The target was the ubiquitin-like modifier HUB1, with this sequence: MQLWIYKAAMIEIVCNDRLGKKVRVKCNPDDTIRDLKLLIAAQTGTKPEKIVLKKWYTVYKDHITLDDYEIHDGMNLEMYYQ

The starting antibody Fv, with its heavy chain (HC) and light chain (LC) each numbered sequentially, was: VH: QVQLVQSGAEVKKPGSSVKVSCKASGGSISVLPVSWVRQAPGQGLEWMGWIKKLDDKTNYAQKFQGRVIITADESSNTAYMELNSLKSEDTAVYYCAKPSTIPVRIGGEDGYKIGFIWGQGTMVTVSS VL: DIVLTQTPLSLPVSLGDQASISCRSSQSLLDSDGDNDLHWYLQKPGQSPKLLIYKASNRASGVPDRFSGSGSGTDFTLKISRVEAEDLGVYFCSQTDEDLRLTFGAGTKLELK

Here is the predicted structure of the unmutated complex.
């Protein structure tokens, strides 16, 4: 028996762009920032490499997970294009 | 929830050095910046510097430039502050602090906001 | 360099009083997201500072609603509607700039008359 199947609950992140649009994205806590940018790109039609995500004191790096940045369900992130 | 636990109190002689540790549990010491702040007895809080271990960057307050070394070790999930050439004026409680998510409740809904968490403090006494 | 000026430095009260503490910044604390990066802490004797209010007006988890923060730009206020014994201690305002440097006010000691 595999004992128990532990399944991380999906979270919803709100990304606010500079045009006043809110993009709501469902993702996993162990996704990377790059994974999140890919999901945003799929919803908005923008290129993922053009997306910069930031909150408060942090510009988020692509290879770090949402968990490691302590990004949790319902958080609002700021989104910029470069 | 992330917690920061610091090393114990120290008594030092003038001219010596002290190295205070700050171990994180429930989260990473390396991903978000870790600041060191001190408080002399009966006085206010004084920022000493921070480390962003993920970026291999440090930033020191000018007052401590040349005397303070802030480091971090990812494998032990621990940050360190070393203060050299100690003087009696360096007698203080030394704190580590880092950004962390804080649970909040707004309108009956659970959520998270970014705030700072602090270690319990380490008393360093410098006396002859 | 940003300077935070707290007034008063000592605030004697009776239990049940309303208390009001001011923090004035030498520069605007509005960040590029439109948030005021001003925070309030309470430090009780022998303890580390504990966050009360972040970004001018938001209560941290577990902070009673008798605490409220207000203000914008350079002028900020912390109010306690009915002071309780557990509220006694030193209150600090703090700010963090975009380089993550911290600045603190000198503190306001809330103490019994």
């Amino acid at each position: 028996m595999q004992l128990w199947i532990y399944k991380a609950a999906m979270i919803e992140i709100v990304c606010n762009d500079r045009l006043g649009k809110k993009v709501r994205v469902k993702c996993n806590p162990d996704d990377t920032i790059r994974d999140l940018k890919l999901l945003i790109a799929a919803q908005t039609g923008t290129k993922p490499e053009k997306i910069v995500l930031k909150k408060w004191y942090t510009v988020y790096k692509d290879h770090i997970t949402l968990d490691d940045y302590e990004i949790h369900d319902g958080m609002n992130l700021e989104m910029y294009y470069q | 929830q992330v917690q920061l636990v610091q090393s114990g109190a120290e008594v030092k002689k003038p001219g010596s050095s002290v190295k205070v540790s700050c171990k994180a549990s429930g989260g990473s010491i390396s991903v978000l910046p870790v600041s060191w702040v001190r408080q002399a007895p009966g006085q206010g809080l004084e920022w000493m510097g921070w480390i962003k271990k993920l970026d291999d960057k440090t930033n020191y307050a000018q007052k401590f430039q040349g005397r303070v070394i802030i480091t971090a070790d990812e494998s032990s999930n621990t940050a360190y502050m070393e203060l050299n050439s100690l003087k009696s004026e360096d007698t203080a409680v030394y704190y580590c602090a880092k950004p962390s998510t804080i649970p909040v409740r707004i309108g009956g809904e659970d959520g998270y906001k970014i705030g700072f968490i602090w270690g319990q403090g380490t008393m360093v006494t410098v006396s002859s | 360099d940003i300077v935070l000026t707290q007034t008063p430095l000592s605030l004697p009260v009776s239990l049940g009083d309303q208390a009001s503490i001011s923090c004035r910044s030498s520069q605007s604390l509005l960040d590029s997201d439109g948030d005021n990066d001003l925070h309030w802490y309470l430090q009780k004797p022998g303890q580390s500072p504990k966050l009360l209010i972040y970004k001018a007006s938001n209560r941290a988890s577990g902070v009673p609603d008798r605490f409220s923060g207000s203000g914008s730009g350079t002028d900020f206020t912390l109010k306690i509607s009915r002071v309780e014994a557990e509220d006694l201690g030193v209150y600090f305002c703090s700010q963090t700039d975009e380089d993550l440097r911290l600045t603190f006010g000198a503190g306001t000691k809330l103490e019994l008359k």

All structures and outcomes here were computed, so the rankings reflect predicted interface quality and not measured affinity.

Trial 1 made the swap LC Thr96Ser in CDR-L3 and ranked about level with the start. Threonine had rested against target Tyr57, whereas serine, a methyl group smaller, only grazed target Trp56. That packing apparently counted for little, and the starting sequence remained the working design.

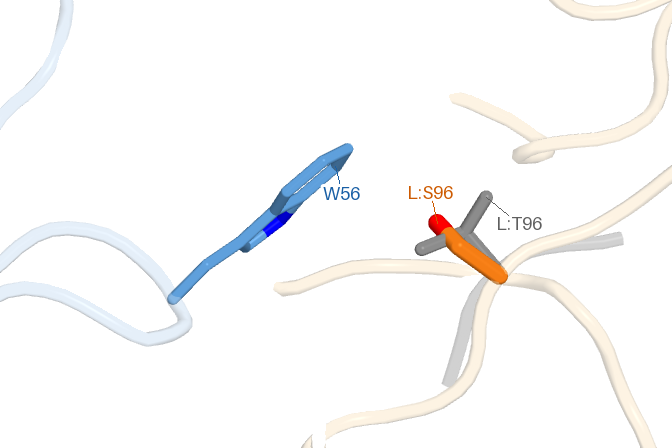
LC Thr96Ser beside target Trp56, with the old side chain in gray, the new one in orange and the target in blue. Each close-up shows one of several predicted models, with close polar atoms joined by dashes; the text counts only contacts that most of the models share.

Trial 2 paired HC Thr101Leu with HC Phe116Ile, both in CDR-H3, and was inferior by the score. Thr101 had lain against target His72 and hydrogen-bonded through its backbone to target Glu70, while Phe116 had met target Trp56. The variant could not be placed reliably, so its contacts were unknown. Either the lost hydroxyl or the lost ring could have mattered, and neither swap was kept.

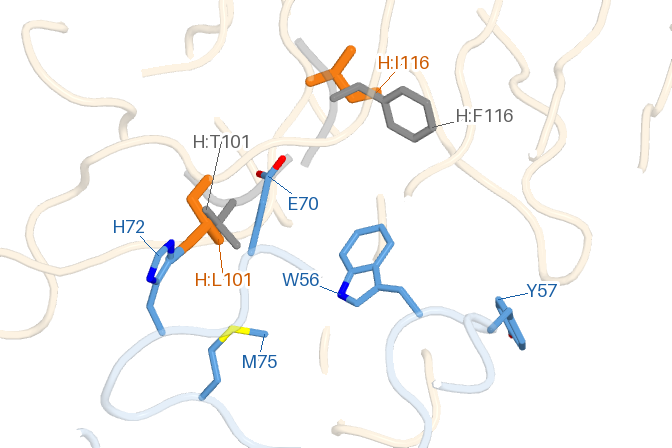
HC Thr101Leu and Phe116Ile with target Trp56, Tyr57, Glu70, His72 and Met75.

In trial 3, the CDR-H3 swaps HC Lys113Glu and HC Ile114Gln ranked far better. Lys113 had lacked a steady partner, but glutamate formed a salt bridge with target Lys55. Ile114 had touched target Lys55 and Trp56; glutamine held on to Trp56 and added a hydrogen bond to target Thr58. Both charge complementarity and the new polar contact plausibly helped, though their shares could not be separated. This became the working design.

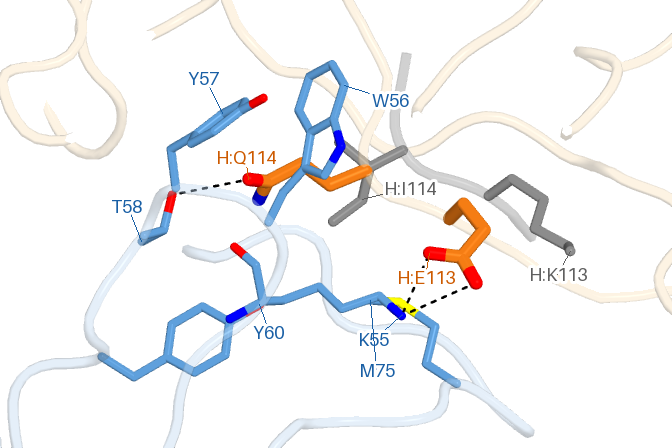
HC Lys113Glu and Ile114Gln among target residues including Lys55, Trp56 and Thr58.

Trial 4, HC Tyr112Trp in CDR-H3, left the ranking essentially unchanged. Tyrosine had contacted target His72 and Met75, and tryptophan retained only His72. The larger ring seemed to be tolerated without offering anything extra, so tyrosine stayed.

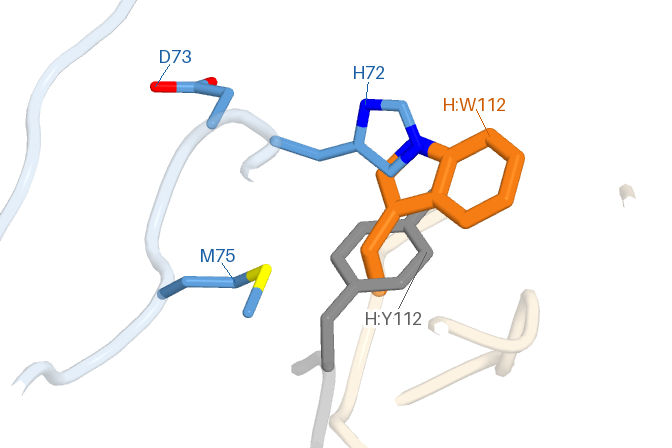
HC Tyr112Trp near target His72, Asp73 and Met75.

Trial 5 combined HC Thr101Leu with HC Phe116Leu and ranked far worse than the working design. Thr101 had been hydrogen-bonded to target Glu70 and nestled against His72, with Phe116 against target Trp56. Again the prediction gave no trustworthy arrangement, and the pair was dropped. Since trials 2 and 5 both put leucine at HC 101 and removed the ring at HC 116, they could not distinguish those causes.

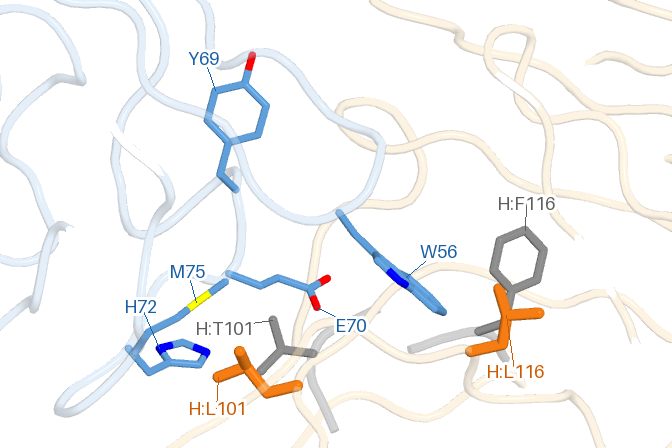
HC Thr101Leu and Phe116Leu with target Trp56, Tyr69, Glu70, His72 and Met75.

Trial 6 brought together HC Val31Arg in CDR-H1 and HC Tyr112Asn, and the result ranked worse. Valine had leaned on target Asp68 and Tyr69. Arginine instead reached target Ile64 and made a salt bridge with Asp68, while HC Leu54 picked up Tyr69. Asparagine stayed on target His72 but exchanged the Met75 contact for a hydrogen bond to the Asp73 backbone. The new polar contacts may not have repaid the lost hydrophobic packing, and both swaps were set aside.

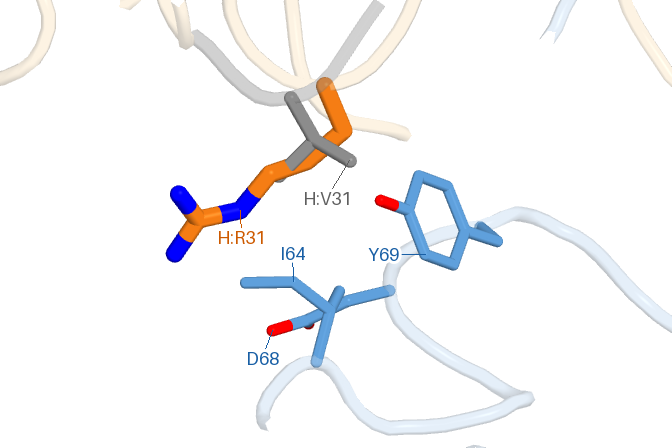
HC Val31Arg beside target Ile64, Asp68 and Tyr69.

With HC Lys98Asn and HC Ser100Val in CDR-H3, trial 7 was far inferior by the score. Both original residues had engaged target Glu70, lysine through a salt bridge and serine through a hydrogen bond. No dependable model of the new complex emerged, but removing a positive charge and a hydroxyl from around one carboxylate was a likely cause. The working design stood.

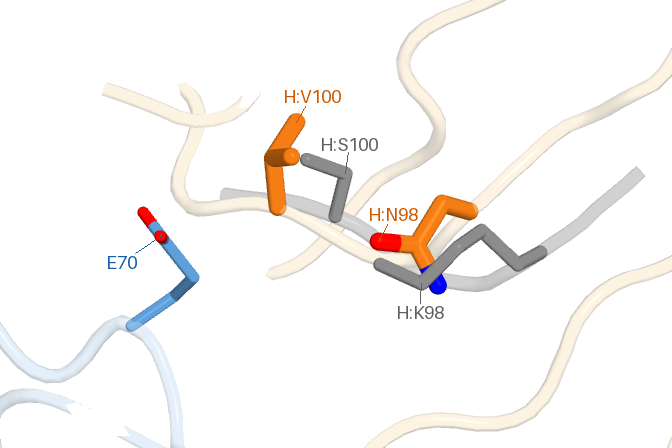
HC Lys98Asn and Ser100Val with target Glu70.

Trial 8, HC Pro99Leu in CDR-H3, was far superior by the score. Proline had only brushed target Glu70, whereas leucine settled against target Trp56. The light chain adjusted too: LC Thr96 gained contact with Trp56 and LC Glu98 with target Tyr57, while Tyr57 lost its packing with LC Asp37 and its hydrogen bond to LC His39. Better hydrophobic cover for the indole probably helped, as perhaps did freeing the backbone from proline. The swap was carried forward.

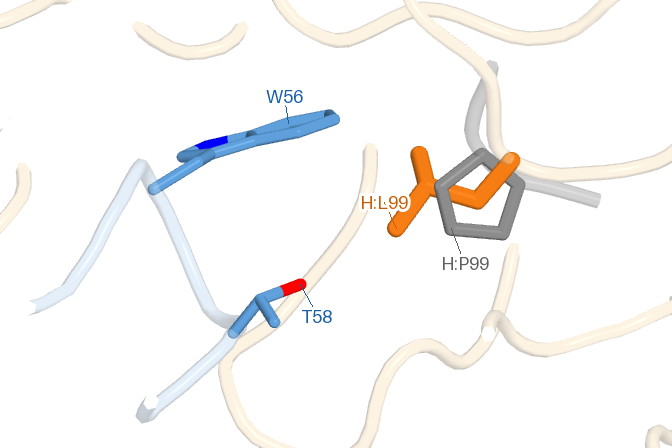
HC Pro99Leu next to target Trp56 and Thr58.

Trial 9 introduced HC Leu32Lys in CDR-H1 and LC Glu98Tyr in CDR-L3, and it ranked far worse. Leucine had sat against target Thr58 and Tyr69; lysine lost Thr58 but stayed on Tyr69 and hydrogen-bonded to its backbone. LC 98 touched target Tyr57 before and after, and HC Gln114 gained a hydrogen bond to the target Lys55 backbone. These contacts did not explain so large a drop, although partly burying a charge at HC 32 could have been costly. Neither swap was retained.

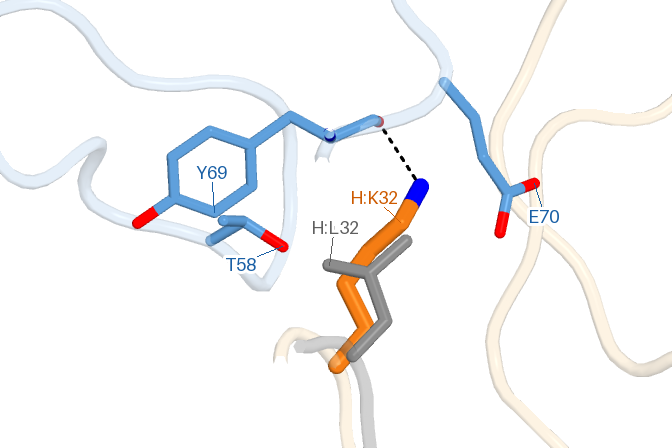
HC Leu32Lys with target Thr58, Tyr69 and Glu70.

In trial 10, HC Thr101Arg alone ranked far worse. Arginine kept its own backbone's hydrogen bond to target Glu70 and added one to His72, but lost threonine's bond to the Glu70 backbone. Nearby, HC Tyr112 came away from target His72 and Met75, and HC Leu99 moved from target Trp56 to Tyr57. Despite some contacts gained elsewhere, the long side chain appeared to unsettle the loop, and threonine was kept.

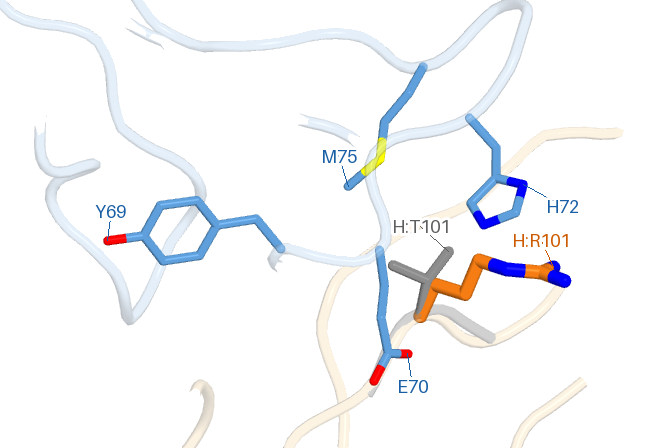
HC Thr101Arg among target Tyr69, Glu70, His72 and Met75.

Trial 11, HC Leu32Phe together with HC Pro103Lys in CDR-H3, was inferior by the score. Phenylalanine preserved leucine's contacts with target Thr58 and Tyr69 and also reached Glu70, while neither residue at HC 103 engaged the target consistently. The contacts gave no clear reason for the decline; crowding by the ring or a loop loosened by losing proline were both possible. The pair was discarded.

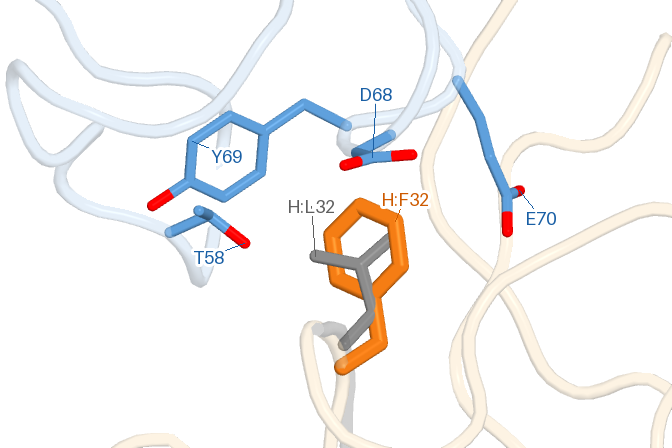
HC Leu32Phe beside target Thr58, Asp68, Tyr69 and Glu70.

Trial 12 joined HC Asp55Glu in CDR-H2 with HC Gly111Gln in CDR-H3 and ranked better. Aspartate's salt bridge with target Lys61 gave way to simple packing by glutamate. Glutamine made glancing contact with target Asn76, where glycine had had no steady partner, and HC Leu32 lost touch with target Thr58. Little in these changes accounted for the gain, and both swaps entered the working design with the credit unresolved.

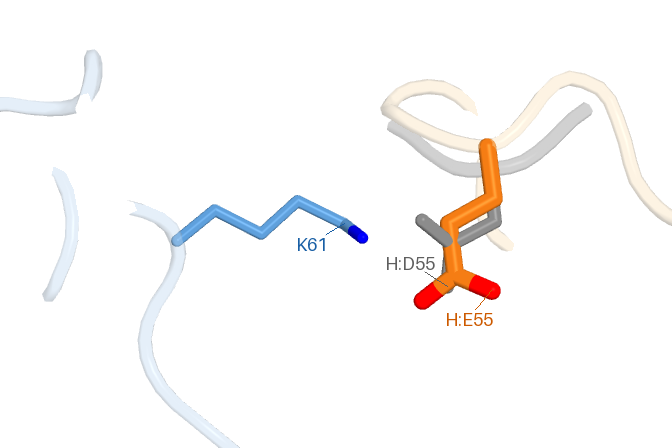
HC Asp55Glu with target Lys61.

For trial 13, HC Lys98Arg and HC Phe116Gly gave a design that was far inferior by the score. Arginine maintained the salt bridge to target Glu70, but glycine left nothing to replace the ring against target Trp56, and the binder shifted. New contacts formed, including a salt bridge from LC Asp33 to target Lys54, while HC Ser100 lost Glu70, HC Val31 lost target Ile64 and HC Leu54 lost target Lys61. The missing ring was a plausible cause, though the bulkier arginine could not be excluded. Neither swap went forward.

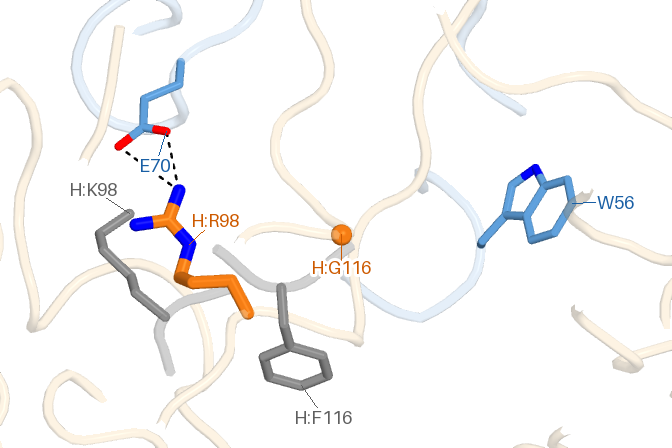
HC Lys98Arg and Phe116Gly with target Trp56 and Glu70.

Trial 14 tested HC Val31Asn, which ranked far worse. Valine had fitted against target Ile64, Asp68 and Tyr69. Asparagine hydrogen-bonded to target Glu70 and the Asp68 backbone but gave up Ile64 and Tyr69, and HC Leu54 parted from target Lys61. As with the arginine in trial 6, polar bonds seemed a poor exchange for a compact nonpolar fit, so valine stayed.

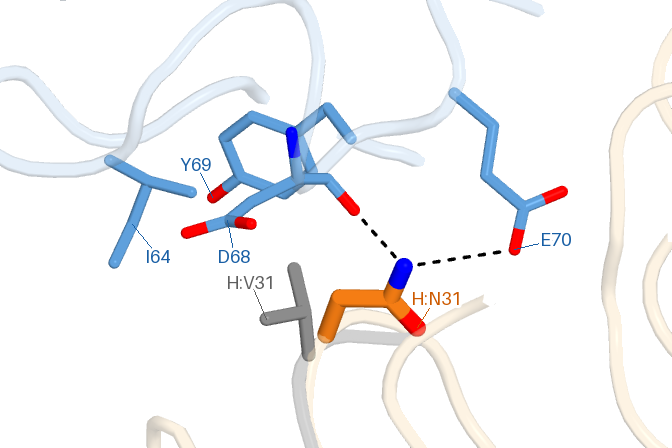
HC Val31Asn near target Ile64, Asp68, Tyr69 and Glu70.

Trial 15 coupled the reversal HC Glu55Asp with LC Asp37Asn in CDR-L1 and made no appreciable difference to the ranking. Aspartate restored the salt bridge to target Lys61. Asparagine preserved the hydrogen bonds to target Trp56 and Tyr57 and the packing against Trp56, and the LC Thr96 backbone gained a hydrogen bond to Tyr57. Unless the swaps offset each other, either acid served at HC 55 and the charge at LC 37 was dispensable. The working design was left as it was.

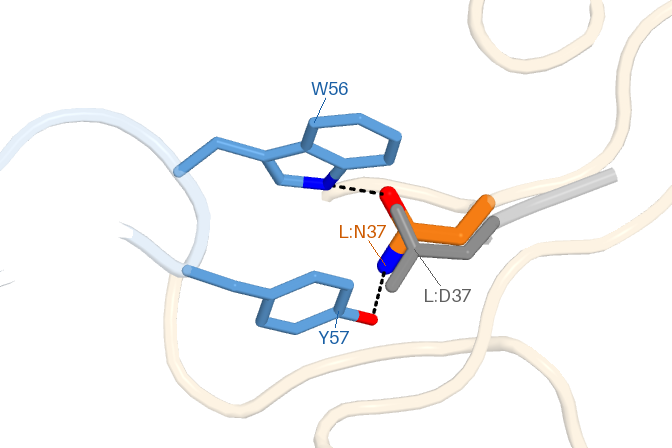
LC Asp37Asn beside target Trp56 and Tyr57.

The best design overall was that of trial 12, which ranked far better than the start and had a confidently predicted interface. It carried HC Asp55Glu, Pro99Leu, Gly111Gln, Lys113Glu and Ile114Gln, and its sequence was: VH: QVQLVQSGAEVKKPGSSVKVSCKASGGSISVLPVSWVRQAPGQGLEWMGWIKKLEDKTNYAQKFQGRVIITADESSNTAYMELNSLKSEDTAVYYCAKLSTIPVRIGGEDQYEQGFIWGQGTMVTVSS VL: DIVLTQTPLSLPVSLGDQASISCRSSQSLLDSDGDNDLHWYLQKPGQSPKLLIYKASNRASGVPDRFSGSGSGTDFTLKISRVEAEDLGVYFCSQTDEDLRLTFGAGTKLELK

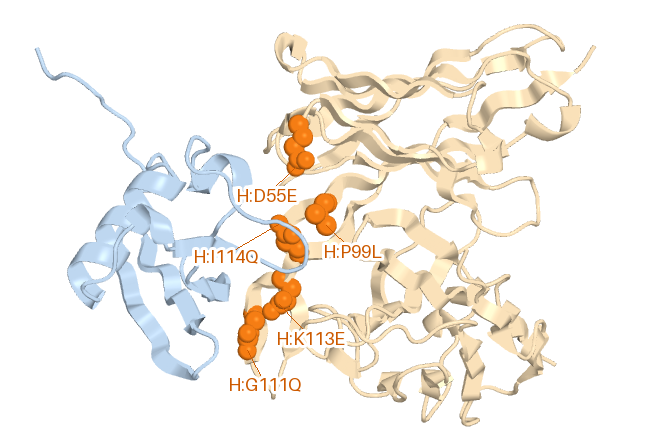
The whole final complex, with the target in pale blue, the binder in pale orange and the side chains that differ from the start as orange spheres.

The predictions favored a binder built around target Trp56 and Glu70. At Trp56 they preferred hydrophobic cover from HC Leu99 and Phe116, with LC Asp37, His39, Lys55 and Thr96 alongside and LC Glu98 and Leu100 on neighboring target Tyr57. At Glu70 they preferred a positive charge at HC 98 and small hydroxyl-bearing residues at HC 100 and 101. An acid at HC 113 facing target Lys55 and an amide at HC 114 reaching target Thr58 were favored as a pair. The patch around target Ile64 and Tyr69 was best served by aliphatic residues, HC Val31 and Leu32.

There was more latitude at HC 112, where either tyrosine or tryptophan suited target His72, at LC 96, and probably at HC 55 and LC 37. The predictions argued against a polar residue at HC 31 or a bulky one at HC 101 and, on the evidence of paired swaps only, against charge or extra bulk at HC 32, removing the ring at HC 116, or stripping target Glu70 of its partners. Added hydrogen bonds and salt bridges tended not to raise the predicted ranking when they came at the expense of this packing.